The target was a bacterial BrnT family toxin.

Target sequence: MDTIYLLRGATFRWHDDKARSNAEKHGVTFEEAAEVFFDPLGRSGDASRGDEERQFHMGRTCLGRSLLVVYVERSGSIRIISARSPTRVERKMYERS

Starting minibinder: QEVYEKDFSPEERDLYAKWFINKLRKRIGALKKVSDEELYKVFLELEKRFSKEGYKQFLKDVQ

Predicted starting complex, target first:
């Protein structure tokens, strides 16, 4: 089923199965992932595959962990698709901003 | 963890807070619907954690 998560006035959504598999695979909860959207130094970009519109946001959590979060914006909310630590190359892109 | 503490003039703090709020809204469309009051609370909660890097970027953005 879906989770609706409210953080700092913003609404986040995700499938519970995706959140569970993401935590098993990457060690990142989607609650943690939501935090990066409040990093003013974060970077967003296109993450679309084929006809599926997706975006990424790369930023830091409250505890300083760097994450790359793939998401879709729907009706003023953020649907989290996946979250993981950025690669070394991806981190350099964040730091060059 | 070291906390960055700077004595801001009221004007500097206001400008930095507005920059912080604007950065969030420009990056994430869903945050455009969040009120200034809510985002100001986020600024107060998080600015110390981002203070060194955030302040450097603020200065670059406003010159």
């Amino acid at each position: 089923m879906d989770t609706i998560y409210l953080l700092r006035g913003a609404t986040f959504r995700w499938h519970d199965d995706k959140a569970r598999s993401n935590a098993e695979k990457h060690g990142v909860t989607f609650e943690e992932a939501a935090e990066v959207f409040f990093d003013p130094l974060g970077r967003s970009g296109d993450a679309s595959r084929g006809d599926e519109e997706r975006q990424f946001h790369m930023g830091r959590t409250c505890l300083g962990r760097s994450l790359l979060v793939v998401y879709v914006e729907r009706s003023g909310s953020i649907r989290i698709i996946s979250a993981r630590s950025p690669t070394r190359v991806e981190r350099k892109m964040y730091e060059r901003s | 963890q070291e906390v960055y503490e700077k004595d801001f003039s009221p004007e500097e703090r206001d400008l930095y807070a507005k920059w912080f709020i604007n950065k969030l809204r420009k990056r994430i469309g869903a945050l455009k619907k969040v009120s200034d009051e809510e985002l100001y609370k986020v600024f107060l909660e998080l600015e110390k954690r981002f203070s060194k890097e955030g302040y450097k970027q603020f200065l670059k953005d406003v010159q």

All structures and binding outcomes here were computed by a model, not measured.

With K23L+R49I in place, the binder was predicted to perform far worse than the starting design. Its Lys23, in helix 1, had rested on target Pro40, and Arg49, in helix 3, on target Cys62. The variant could not be placed reliably, and neither change could be blamed alone. The starting sequence remained the working design.

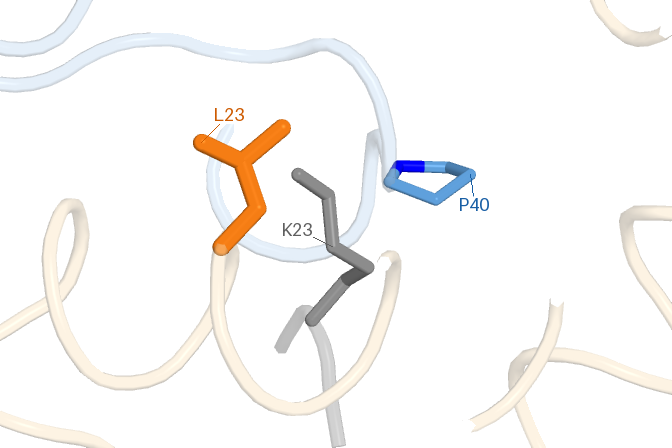
K23L beside target Pro40, with the old side chain gray, the new one orange and the target residue blue. These views use one predicted model apiece and draw its polar contacts as dashes; some don't hold up in repeat predictions, and the text doesn't count them.

With A30L+F50Y, the modelled complex seemed about as tightly bound, and the pair was not kept. In binder helix 2, Leu30 added contacts with target Ala10 and Gly76 but lost alanine's backbone hydrogen bond to Glu73. In helix 3, Tyr50 gained a hydrogen bond to the backbone of target Arg60. Gain and loss may have cancelled.

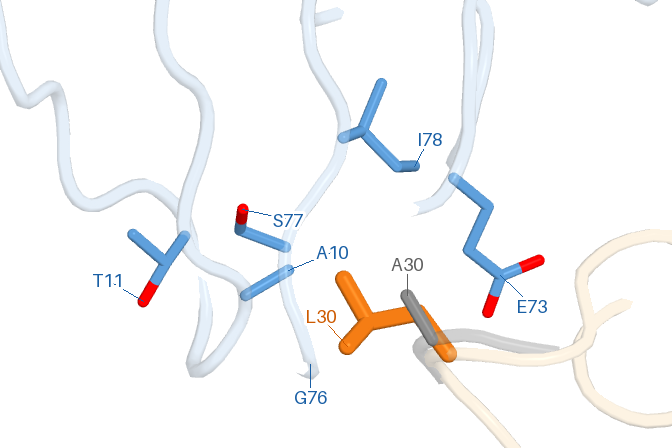
A30L among target Ala10, Glu73, Gly76, Ser77 and Ile78.

R49V left the binder's predicted hold tighter and entered the working design. Valine touched target Cys62 as arginine had, while binder Ala30 lost contact with target Ser77. The contacts did not explain the gain, though a compact nonpolar side chain may suit this spot better than a long, charged one.

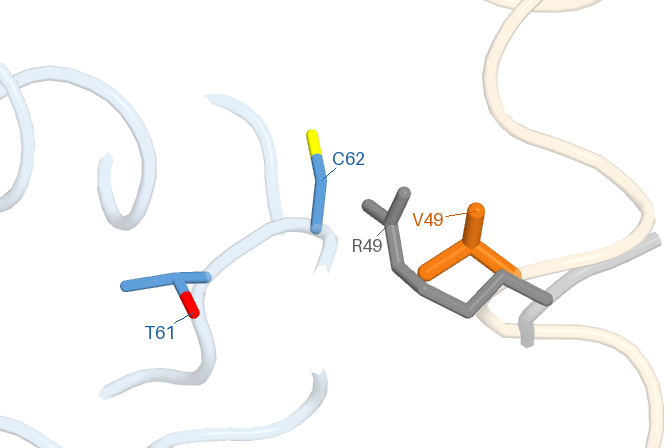
R49V next to target Thr61 and Cys62.

The L31F+F50Y variant's computed affinity increased, and both changes were carried forward. In binder helix 2, Leu31 had touched only target Phe38, whereas phenylalanine also reached Ala10 and Phe37. Binder Tyr50 kept the old ring's contacts with target Asp39 and Pro40, added Phe38 and Arg60, and hydrogen-bonded to the Arg60 backbone. Fuller coverage of this largely nonpolar patch probably outweighed contacts lost at binder Leu24 and Val34, though neither change was tested alone.

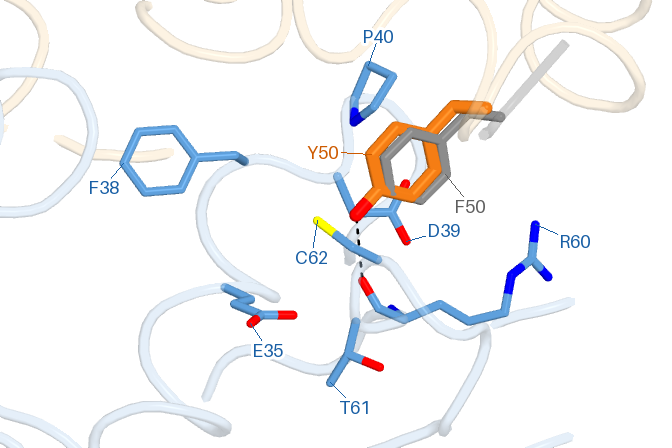
F50Y with target Phe38, Asp39, Pro40 and Arg60.

A30L+E45Y rendered the binder far less sticky in the prediction and was dropped. Binder Ala30 had bonded through its backbone to target Glu73, and Glu45, in helix 3, had formed a salt bridge with target Arg8. No dependable arrangement emerged for the variant. Losing the charge pair was a plausible cause, since Leu30 had been tolerated earlier, albeit in a different background.

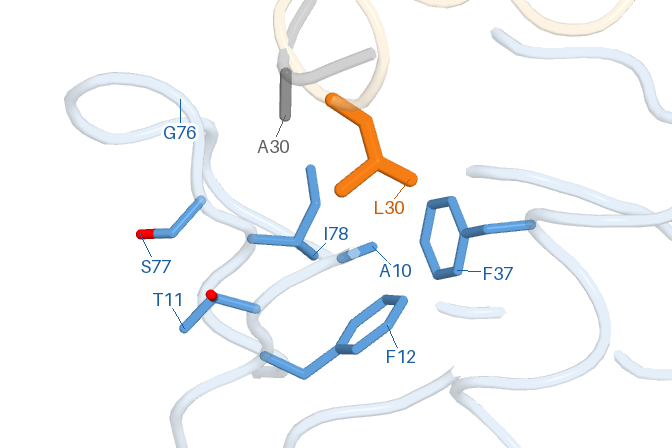
A30L near target Ala10, Phe37, Gly76 and Ile78.

Carrying Y50N, the binder fell far short of the working design in the model, so tyrosine stayed. Its ring had lain against target Phe38, Asp39, Pro40 and Arg60, whereas asparagine only grazed Asp39. Binder Lys23, Ile28 and Leu46 also lost contacts. Asparagine can form hydrogen bonds, but it was probably too short to reach the target's Arg60 backbone or fill the ring's space.

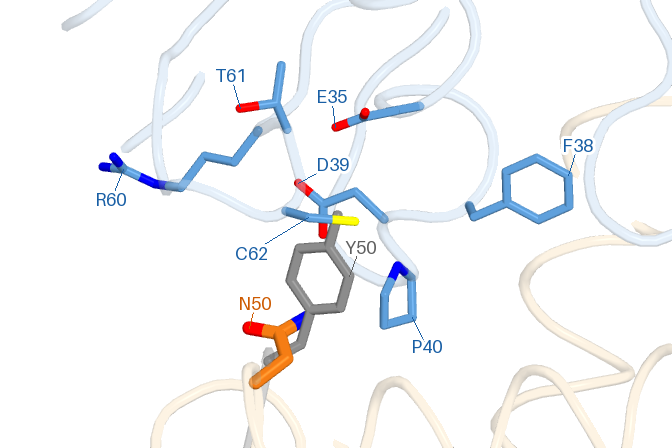
Y50N amid target Phe38, Asp39, Pro40 and Arg60.

With W19K, the predicted complex seemed much more loosely bound, and the change was discarded. Trp19, in binder helix 1, had leaned on target Pro40; with lysine, the model could not settle on a binding position. Aromatic rings stack well against proline, and a flexible, charged side chain likely could not replace that broad face.

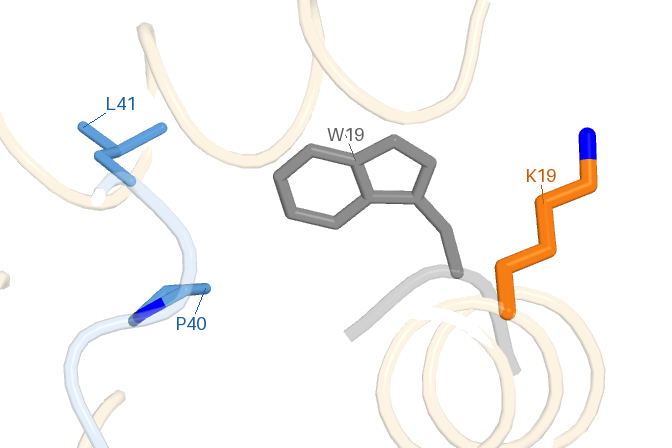
W19K beside target Pro40 and Leu41.

E45G+G54L left the computed hold far looser and was rejected. Both changes lay in binder helix 3. Leu54 gained packing against target Pro40 and Leu41, but Gly45 gave up the salt bridge to target Arg8, and binder Trp19, Leu46 and Val49 lost contacts. The missing charge, glycine's tendency to destabilize helices and the new bulk at position 54 could each have contributed.

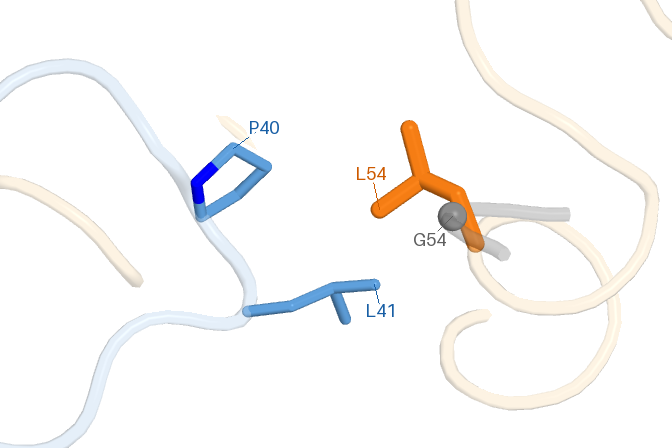
G54L near target Pro40 and Leu41.

The K32N+E38T variant's predicted affinity rose, making it the working design. Position 32, in binder helix 2, had no lasting contact with the target before or after. In helix 3, Thr38 just brushed target Arg8 and Gly9, where glutamate had made no stable contact, and binder Tyr50 lost its packing against target Arg60. These shifts offered no clear explanation.

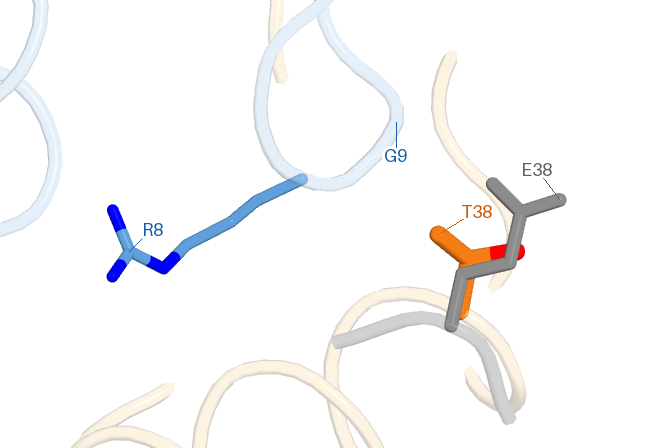
E38T alongside target Arg8 and Gly9.

R27N made the modelled binder stickier toward the target and was adopted. Arg27, in binder helix 1, had hydrogen-bonded to the backbones of target Pro40 and Gly42. Asparagine kept the Gly42 bond and a contact with target His57, and added a backbone hydrogen bond with target Ser44. Binder Leu24 also regained target Pro40. The shorter side chain may have let the helix sit more snugly.

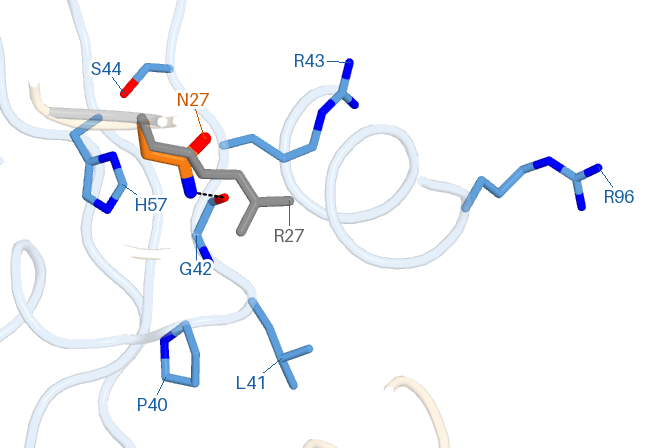
R27N with target Pro40, Gly42, Ser44 and His57.

With R13K in place, the binder roughly matched the working design in predicted binding, and arginine was retained. Neither residue at this helix 1 position engaged the target, so a swap that preserved the charge presumably had little to disturb.

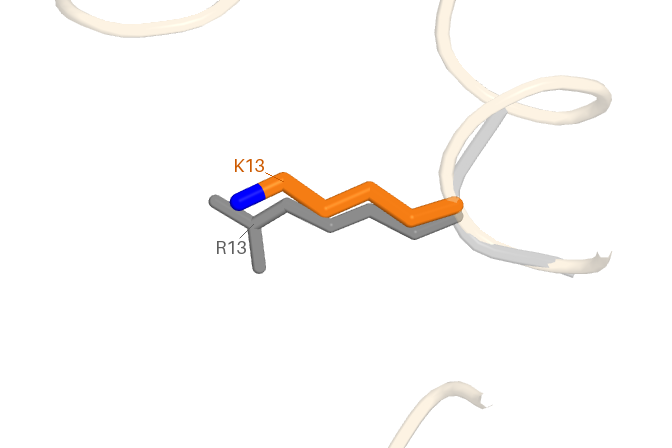
R13K, with no target residue near enough to draw.

With E53D, the computed complex seemed about as tight as before, and the change was set aside. Glu53, in binder helix 3, had only skimmed target Leu41 and Arg60, and the shorter aspartate skimmed Leu41 alone. Such marginal contacts apparently counted for little.

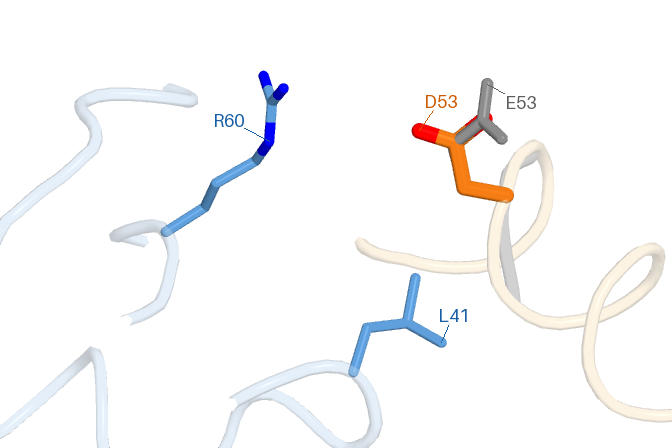
E53D near target Leu41 and Arg60.

K23M+L46Y greatly loosened the predicted hold and was not kept. Binder Met23 still met target Pro40. In helix 3, however, Leu46 had nestled against target Arg8 and Phe38, and tyrosine touched Pro40 instead. Binder Asn27 lost its bond to target Ser44, while binder Val49 and Tyr50 lost target Cys62 and Phe38, respectively. The larger ring may have displaced its neighbors, though a cost from replacing Lys23 could not be excluded.

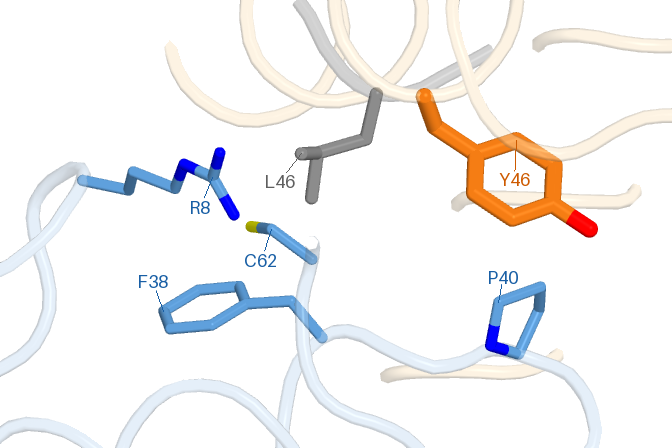
L46Y among target Arg8, Phe38, Pro40 and Cys62.

The F20L+Y50W variant's modelled affinity fell sharply, so the working design stood. Leu20, in binder helix 1, kept phenylalanine's contact with target Pro40. Binder Trp50 still covered target Phe38, Asp39 and Pro40 but neither touched nor bonded to Arg60, and binder Trp19 came away from target Pro40 and Leu41. Losing tyrosine's hydroxyl may have mattered, as may shrinking residue 20.

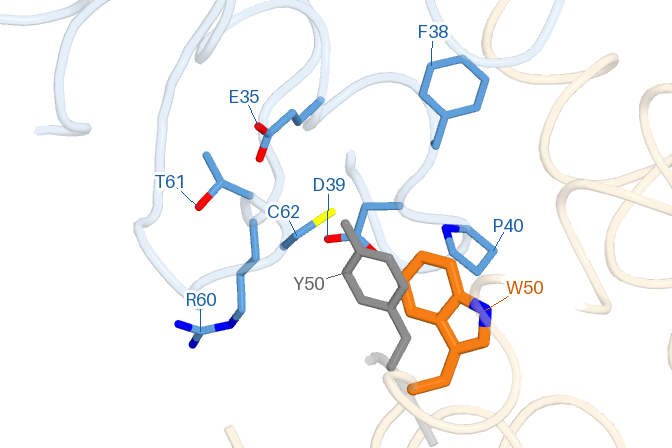
Y50W with target Phe38, Asp39, Pro40 and Arg60.

Bearing F20W+L59K, the binder was predicted to underperform the working design, and the pair was dropped. Position 59, in helix 3, stayed clear of the target. Binder Trp20 still reached target Pro40, but binder Trp19 lost target Pro40 and Leu41, and Tyr50 lost target Phe38. Crowding by the bigger ring was one possibility; an effect of Lys59 on the binder's fold was another.

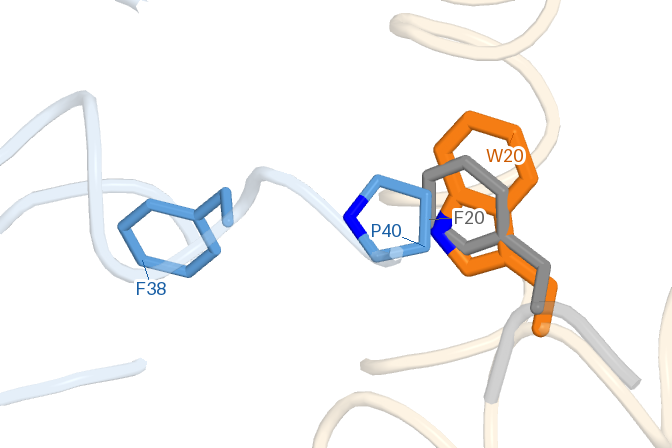
F20W beside target Phe38 and Pro40.

With E12V, the modelled complex seemed about equally tight, and glutamate stayed. This position in binder helix 1 made no persistent target contact with either side chain, which probably explained why removing its charge mattered so little.

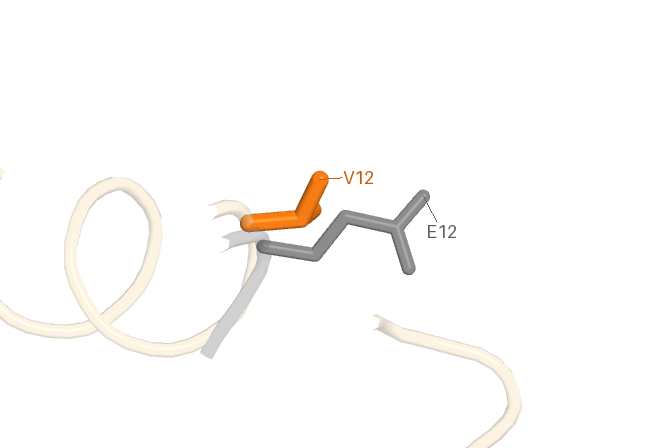
E12V, with no target residue close enough to appear.

N27V+E45F left the predicted grip far weaker and was discarded. Binder Asn27 had hydrogen-bonded with target Gly42 and Ser44, and binder Glu45 had paired with target Arg8. The model found no trustworthy placement for the variant. Valine's side chain cannot hydrogen-bond and phenylalanine has no charge, so either change may have removed a polar anchor.

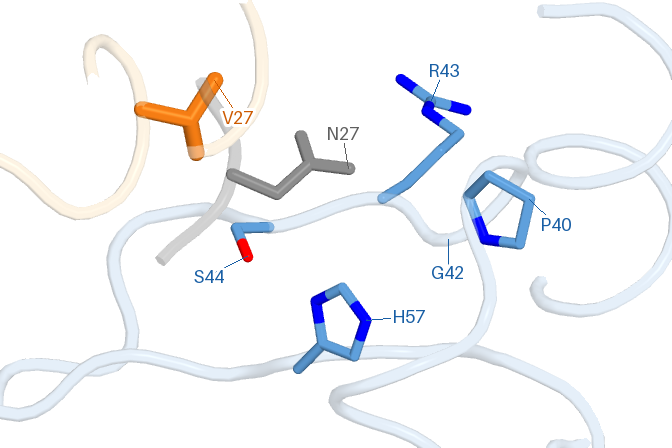
N27V laid onto the earlier design's pose, near target Gly42, Ser44 and His57.

The best design carried R27N+L31F+K32N+E38T+R49V+F50Y. It had a confidently modelled interface and was predicted to bind far better than the start.

Final sequence: QEVYEKDFSPEERDLYAKWFINKLRKNIGAFNKVSDETLYKVFLELEKVYSKEGYKQFLKDVQ

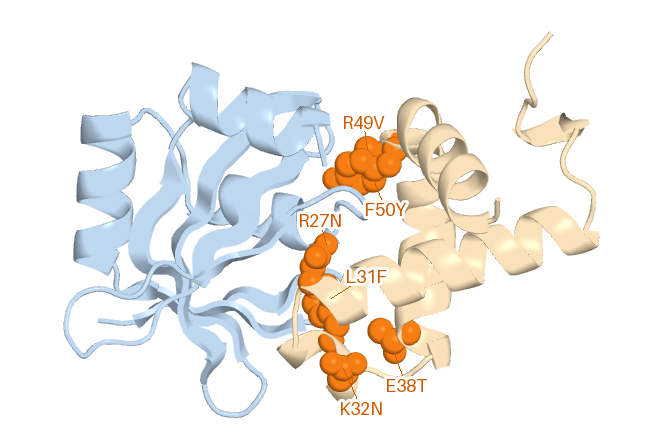
The whole final complex, with the target pale blue, the binder pale orange and side chains that differ from the start as orange spheres.

The predictions favored a binder that covered the target's Phe37, Phe38, Pro40 and Leu41 with well-fitted aromatic and nonpolar side chains. Single changes supported tryptophan at binder position 19 and tyrosine at 50, which combined ring packing with a hydrogen bond to the target's Arg60 backbone. They also favored two residues smaller than arginine: valine at 49, against target Cys62, and asparagine at 27, bonding with target Gly42 and Ser44.

Binder Phe20, Lys23, Leu24, Ile28, Phe31 and Leu46 filled out the patch, though none was tested alone. Around it, the backbone of binder Gly29 and Ala30 bonded to target Glu73, and binder Glu45 paired with target Arg8. Every variant that replaced Glu45 or Lys23 fared far worse, always alongside a second change, so keeping both was the cautious reading.

The predictions disfavored trading the rings at binder positions 19 and 50 for lysine and asparagine, respectively. Less certainly, they argued against extra bulk at 20, 46, 50 or 54. The changes tried at 12, 13 and 53, away from the interface or at its edge, made little difference.